# An antibody Fv against a winged helix-turn-helix domain

The starting design was an antibody Fv that sat across helices and loops of its target, a winged helix-turn-helix domain-containing protein from Bacillota.

Target: MCTAPVSLSKKYNGLDVNYFTRTVTDDKGDKIHLTAKEFDLLYFLSSHKGQVFTKEQIYENVWGYDNVPDASNLSSFIRKIRLKIEPYPDNPRYIITVWGVGYKFSGEEKP

Starting design: VH: QITLKESGPTLVKPTQTLTLTCTVSGFSLTHYKVHWIRQPPGKALEWLGVITAEDDKYYNAAFMSRLTITKDNSKNQVVLTMNNMDPVDTATYYCARIDVRTELFAYWGQGTLVTVSS VL: DIQMTQSPSSLSASVGDRVTITCKASQDIDGLLAWYQQKPGKAPKLLIYDVSNRYTGVPDRFSGSGYGTDFTFTISSLQPEDIATYFCQQSLLVISTFGQGTKLEIK

In silico complex, binder last:
């Protein structure tokens, strides 16, 4: 059985995420540059669309228990991603804060 | 240029209802939240509540029984209504918006002092 | 609710002095701590966000530091125009809470 790489993408209204190539483009076709960890976080949340994850769960799944980021807290990291992918970061449509609990992904998929 | 400006009465009698209007410019109420924050003379700022772009409202539990925030997107106006005013509600009332780069209140109205006395 | 406790409540210092103000949160706030300056009759002005980052246009003499629940705001060399009340804010929760403020006077 030969398994060739298959380019997969999920298309959200306004955002095209290619999980295989690790690229993100907007609806104009322009590439949105994410760092490796920014993409990992987006990938983790969007792979579990609708599920709310705590700060601790996100650290464990994206960084591992012992690899907490040195320079920033998760909220600051989420803000940086939102500035890159959200048309209006104060009214996000992709990465949603669930106050007192954590974060979830809720982008609308295109057919 | 992002601006916010509060307007309304500066003197209110006890038991009366306060109504303040925040007029905004340089951004759309369909995209940004507007917060109300007050400061009693010589005391800490108190967050009162917020109205979101989607018209959801969240209030500080200490005030929620007598506090209503509404908006008119086409008029660029956010309205604070506070029932049953008491002299302890004497404060400067601000409307404010965050800067999305910091998520902190970088844009404030000039504030309006509301005095509650007989 | 997250309580923010500042100390001292007031402070008197000379021009050129190093001034330090502390703020303690009742629980971990994920580094979502800001410092504001407020002059009499004026709206607050954002100085520091995310514990240690200066907002646009804020002079180098203003800085912040801290970890977990314990935070410090410093003016490295006090200037006459720095007469104001300074206060911290947590923004982890929708209901933001503010410290009671530290009134700074110049001698």
């Amino acid at each position: 059985m030969c398994t060739a790489p298959v380019s997969l993408s999920k298309k959200y209204n306004g955002l095209d995420v290619n999980y295989f190539t690790r690229t993100v483009t907007d609806d104009k076709g322009d590439k949105i540059h994410l760092t490796a960890k920014e993409f990992d976080l987006l990938y983790f949340l969007s792979s579990h669309k609708g599920q709310v994850f705590t700060k601790e769960q996100i650290y464990e799944n994206v960084w591992g228990y012992d690899n907490v980021p040195d320079a920033s807290n998760l909220s600051s990291f989420i803000r940086k991603i939102r500035l890159k992918i959200e048309p209006y970061p104060d009214n996000p449509r992709y990465i949603i804060t669930v106050w007192g609990v954590g974060y979830k992904f809720s982008g609308e998929e295109k057919p | 240029q992002i601006t916010l400006k509060e307007s309304g009465p500066t003197l209110v009698k006890p038991t009366q209802t306060l109504t303040l209007t925040c007029t905004v410019s340089g951004f759309s109420l369909t995209h940004y939240k507007v917060h109300w924050i007050r400061q009693p003379p010589g005391k800490a700022l108190e967050w009162l509540g917020v109205i979101t772009a989607e018209d959801d409202k969240y209030y500080n539990a200490a005030f929620m029984s007598r506090l209503t925030i509404t908006k008119d997107n086409s008029k660029n106006q956010v309205v604070l209504t506070m029932n049953n005013m008491d002299p302890v509600d004497t404060a400067t009332y601000y409307c404010a918006r965050i800067d999305v780069r910091t998520e902190l209140f970088a844009y404030w109205g000039q504030g309006t002092l509301v005095t509650v006395s007989s | 609710d997250i309580q923010m406790t500042q100390s001292p409540s007031s402070l008197s210092a000379s021009v050129g002095d190093r001034v330090t103000i502390t703020c303690k949160a009742s629980q971990d706030i994920d580094g979502l701590l800001a410092w504001y300056q407020q002059k009499p009759g004026k709206a607050p002005k954002l100085l520091i966000y995310d514990v240690s980052n200066r907002y646009t246009g804020v002079p180098d003499r203003f800085s912040g530091s801290g970890y977990g629940t314990d935070f410090t705001f410093t003016i490295s060399s006090l200037q006459p125009e720095d007469i104001a009340t300074y206060f911290c804010q947590q923004s982890l929760l929708v209901i933001s809470t503010f410290g009671q403020g530290t009134k700074l006077e110049i001698k």

All structures and binding effects described here were predicted by computation rather than measured. Numbering runs sequentially along each chain. Binder residues carry the label VH or VL, and unlabelled residues belong to the target.

VH covered the target loop from Y88 to N91. VH K33 formed a salt bridge and hydrogen bonds with D90, while VH Y32, VH I98 and VH V100 packed around that aspartate. On a target helix, R79 paired with both VH E103 and VL D50. Elsewhere, VL D30 met K55 and N73, VL L32 rested on S75, and VL V94 lay against W99.

Each mutant was made from, and compared with, the incumbent, the best design up to that point.

## VL L93Q

This CDR-L3 mutant was predicted to bind more tightly and became the incumbent. The leucine had only grazed W99, and the glutamine made no lasting target contact. A polar side chain may have suited a position with so little packing, but the contacts did not explain the gain.

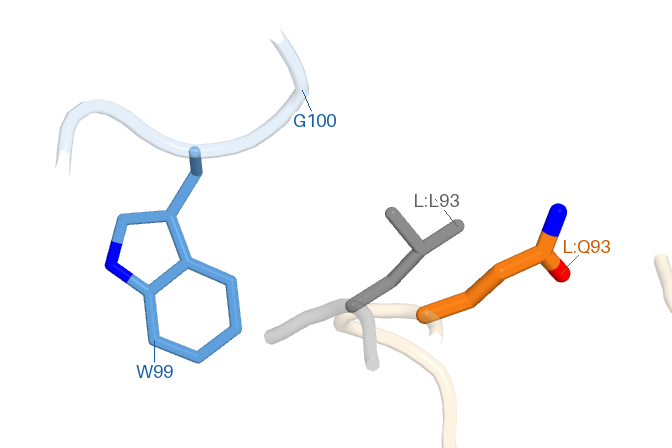
VL L93Q near W99 and G100, with the old side chain gray, the new one orange and target residues blue. Throughout, dashed lines are the polar contacts of just the one model drawn; some don't hold up in repeat predictions, and the text doesn't count them.

## VH R101Q

A large predicted loss followed this CDR-H3 edit. The arginine had hydrogen-bonded to R79 through its backbone, and the mutant could not be placed reliably on the target. Glutamine offers the same backbone atoms, so the arginine side chain may have mattered indirectly, perhaps by shaping the loop.

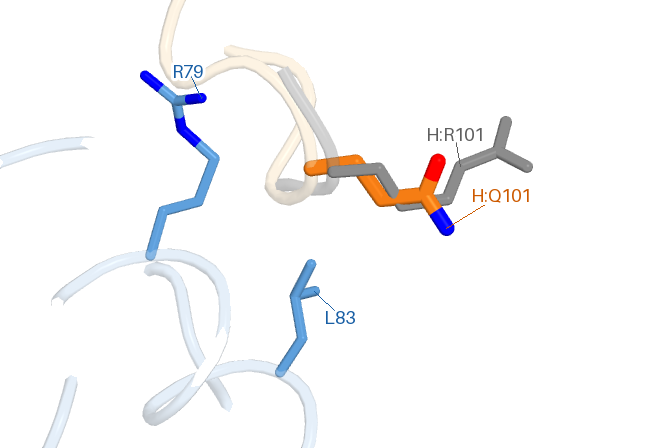
VH R101Q with target R79 and L83.

## VL L32F/Y49W

Together, these edits were expected to hurt badly. VL L32 in CDR-L1 had packed against N73 and S75, while the framework residue VL Y49 had brushed R79. No dependable binding position emerged for the mutant. The larger side chains may have crowded the interface, though neither could be blamed individually.

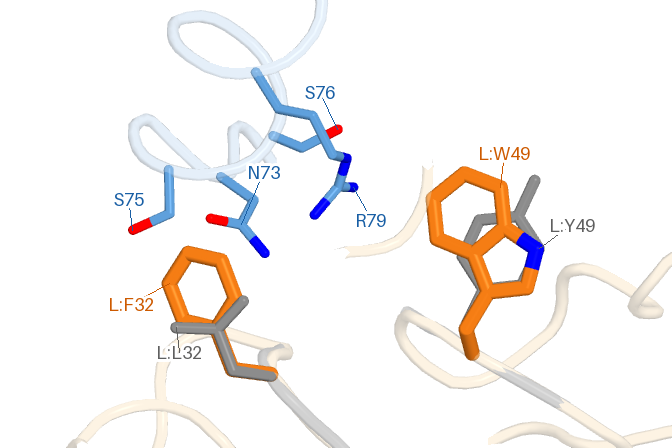
VL L32F/Y49W laid onto the incumbent's pose, with target N73, S75, S76 and R79.

## VH K33G

The mutant was predicted to bind far more weakly. This CDR-H1 lysine had held D90 through a salt bridge, hydrogen bonds and packing, and without it the arrangement of the complex was uncertain. Glycine supplies neither charge nor reach, which probably left the aspartate without its main partner.

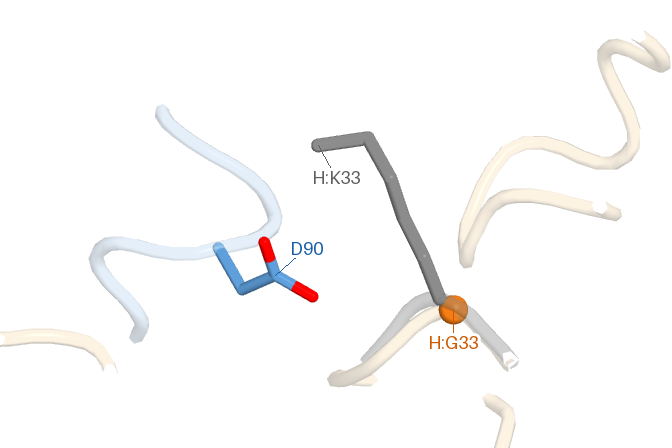
VH K33G laid onto the incumbent's pose, beside target D90.

## VL V94G

Removing this CDR-L3 side chain brought a predicted gain, and the edit joined VL L93Q in the incumbent. Valine had packed against W99, whereas glycine only skimmed it, so direct contact did not account for the result. Glycine tolerates backbone angles that valine cannot, and may have let the loop settle more comfortably.

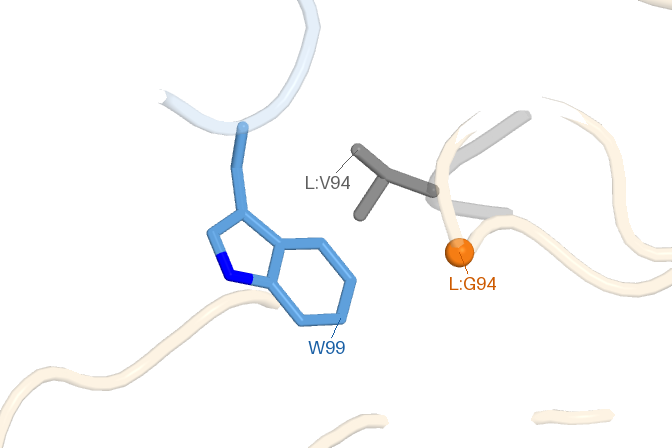
VL V94G beside target W99, with the old binder laid onto the new pose.

## VH E103V

Valine at this CDR-H3 position was expected to hurt severely. The glutamate had lain against R79 and formed a salt bridge with it, while the mutant had no trustworthy placement. A short, nonpolar side chain cannot balance arginine's charge, a likely reason for the loss.

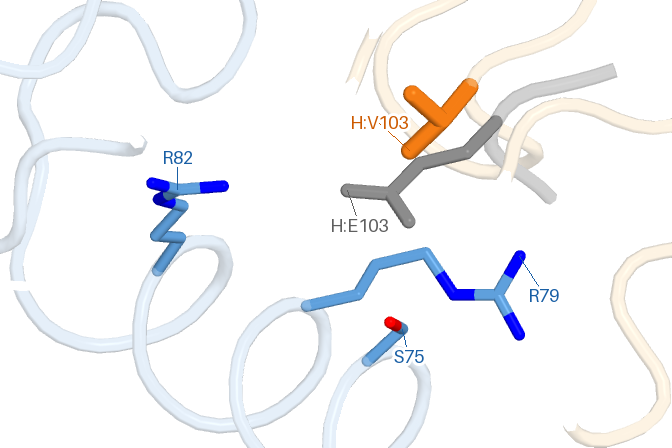
VH E103V with target S75, R79 and R82.

## VH T30V/VL D30S

This pair produced a large predicted loss. In the incumbent, the backbone of VH T30 in CDR-H1 bonded to N91, and VL D30 in CDR-L1 made hydrogen bonds to Y59, N73 and the backbone of L74. The mutant's contacts could not be assigned with confidence. Serine may have been too short to sustain the aspartate's network, but the two edits were not separated.

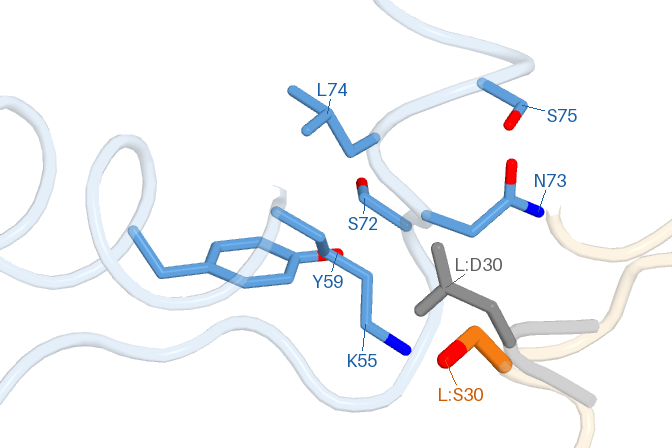
VL D30S laid onto the incumbent's pose, with target K55, Y59 and S72 to S75.

## VL D50S

This CDR-L2 mutant was predicted to bind more weakly. The aspartate's salt bridge with R79 gave way to a glancing contact. R79 also lost its salt bridge with VH E103 and its hydrogen bond to the VH T102 backbone, while VL D30 exchanged a bond to N73 for one to S75. VL D50 therefore seemed to help position R79 for its other partners.

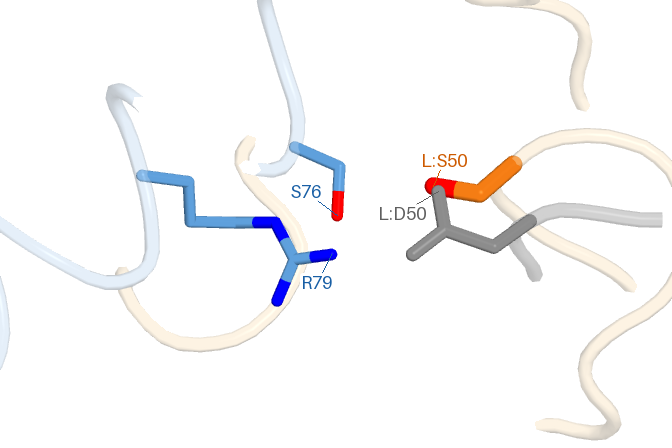
VL D50S with target S76 and R79.

## VH K33Y/Y58L

Predicted binding fell steeply with these edits. VH K33 had gripped D90, and VH Y58 in CDR-H2 had packed against W99; the mutant yielded no convincing complex. Tyrosine, like glycine earlier, removed the positive charge facing D90, although losing the aromatic ring beside W99 may also have contributed.

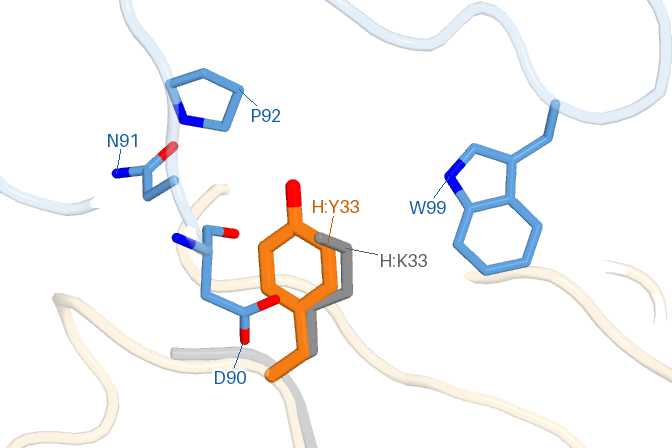
VH K33Y laid onto the incumbent's pose, with target D90, N91, P92 and W99.

## VH R101Y/VL D50Y

The double mutant was predicted to bind much more weakly. Both original residues had engaged R79, VH R101 by its backbone and VL D50 by a salt bridge. With two tyrosines, the binding position was unresolved. The result agreed with the earlier single edits at these positions, without showing which tyrosine cost more.

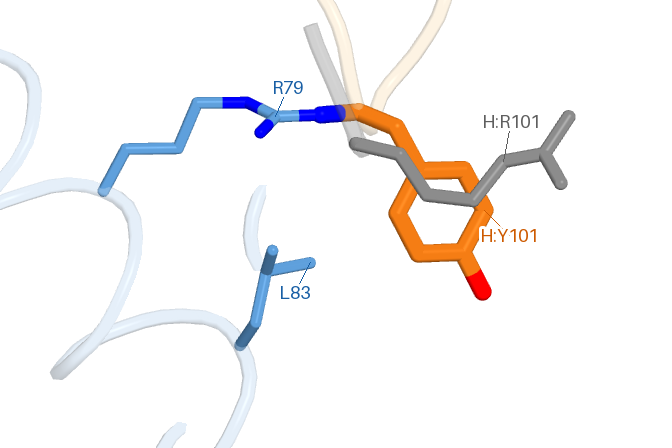
VH R101Y with target R79 and L83.

## VL Q93D

Predicted binding was essentially unchanged, so the incumbent stayed. Glutamine had lightly touched W99, G100 and V101, and aspartate grazed only W99. Neither polar residue appeared to contribute much directly.

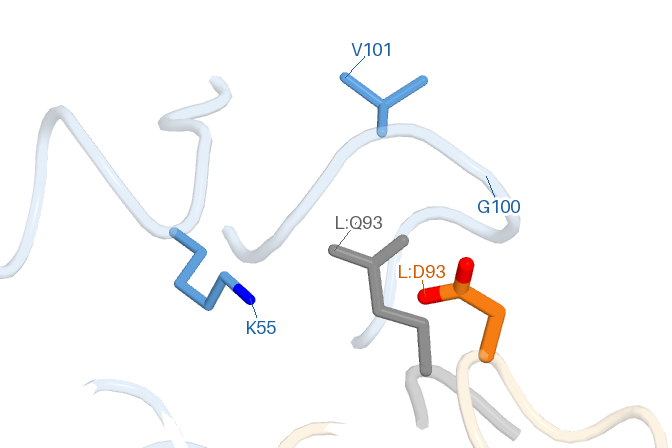
VL Q93D with target K55, G100 and V101.

## VH I98Y

This CDR-H3 edit was expected neither to help nor to hurt, and was not kept. Isoleucine had packed against D90, which tyrosine scarcely reached. VH K33 lost its bond to the D90 backbone and VH V100 its packing against L83, but VH E54 gained packing against N91, perhaps in partial compensation.

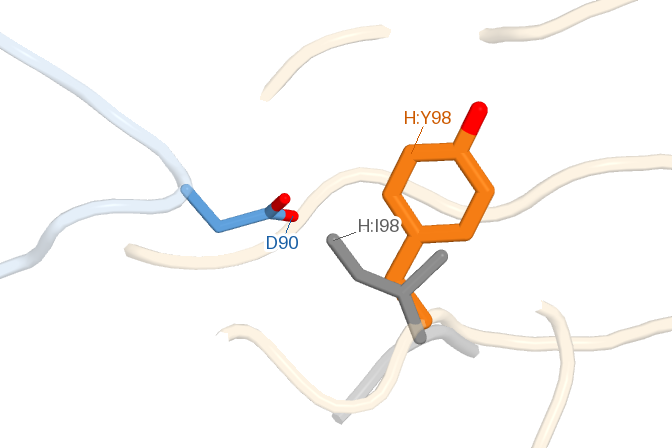
VH I98Y beside target D90.

## VH T30Q

The mutant was predicted to bind about as well as the incumbent, which was retained. The hydrogen bond to N91 survived, as suited a contact made by the binder's backbone. VH K33 lost its bond to the D90 backbone and VL D30 its contacts with N73, at no evident cost.

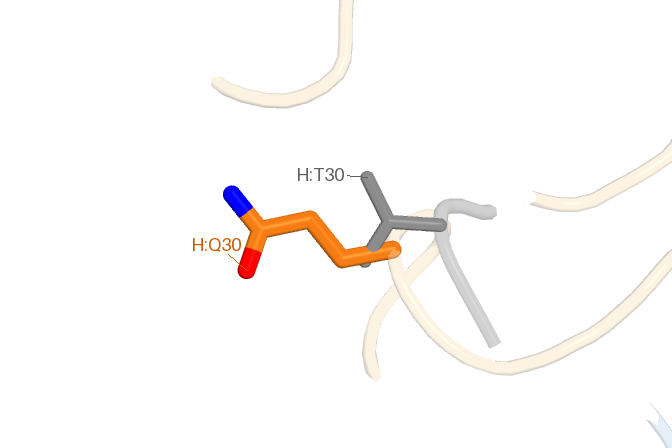
VH T30Q, with no target residue close enough to be drawn.

## VL G31D/L32E

Adding two acidic residues to CDR-L1 gave a predicted loss. VL D31 packed against and hydrogen-bonded to N73, which glycine had hardly touched. VL E32 packed against N73 and bonded to S75, where leucine had rested. However, VL D30 lost its hold on N73, and the salt bridge from VH E103 to R79 disappeared. The new contacts apparently did not repay those they displaced.

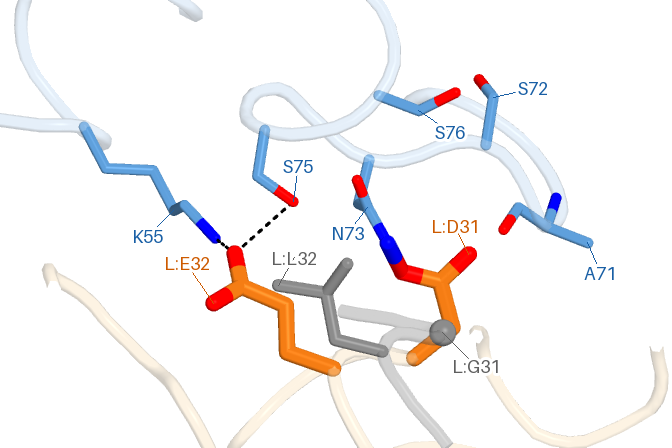
VL G31D/L32E with target K55, A71, S72, N73, S75 and S76.

## VH E54K/VL Q93L

This mutant was predicted to bind more tightly and replaced the incumbent. In CDR-H2, VH K54 kept the glutamate's hydrogen bond to N91, added packing there and bonded to the backbone of P92. Where glutamine had made only faint contacts, VL L93 packed along G100, V101, G102 and Y103 and formed a backbone-to-backbone hydrogen bond with G100. The framework residue VH W47 also gained packing against W99, and VL D30 a bond to S75. Lysine's long reach and leucine's nonpolar surface may both have helped, but neither was tested alone in this incumbent.

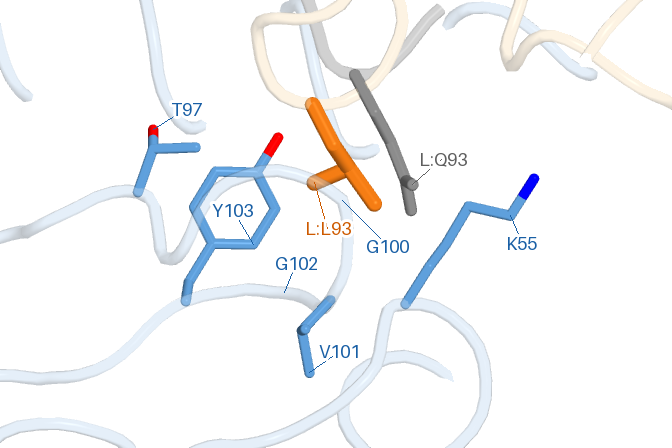
VL Q93L with target K55, T97 and G100 to Y103.

## The resulting design

The best design of the series was this last incumbent: VH: QITLKESGPTLVKPTQTLTLTCTVSGFSLTHYKVHWIRQPPGKALEWLGVITAKDDKYYNAAFMSRLTITKDNSKNQVVLTMNNMDPVDTATYYCARIDVRTELFAYWGQGTLVTVSS VL: DIQMTQSPSSLSASVGDRVTITCKASQDIDGLLAWYQQKPGKAPKLLIYDVSNRYTGVPDRFSGSGYGTDFTFTISSLQPEDIATYFCQQSLLGISTFGQGTKLEIK

It differed from the start only by VH E54K/VL V94G, because VL position 93 had returned to leucine. It was predicted to bind far more tightly than the start, with moderate confidence in the modelled interface. VL L93 had made little contact beside VL V94 but packed extensively in the final design, which suggested that its value depended on its surroundings, possibly the neighbouring glycine.

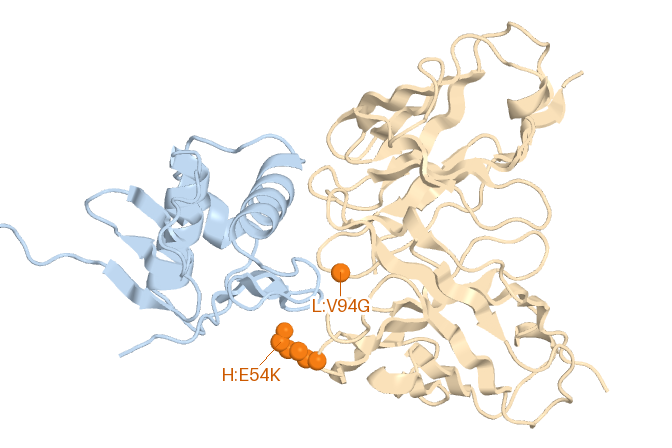
The whole final complex, with the target pale blue, the binder pale orange and side chains that differ from the start as orange spheres.

## What this target wants from a binder

The predictions favored complementary charges at two sites: a lysine at VH 33 facing D90, and acidic residues at VH 103 and VL 50 facing R79, with arginine retained at VH 101. Around W99 and the adjoining strand, they favored glycine at VL 94. Leucine at VL 93 alongside that glycine, lysine at VH 54, tyrosine at VH 58 and aspartate at VL 30 were also preferred, although the evidence came only from paired edits. VH 30 and VH 98 each tolerated a larger residue without predicted benefit.

The predictions disfavored removing a charged partner of D90 or R79, enlarging VL 32 and VL 49 together, and making both VL 31 and VL 32 acidic.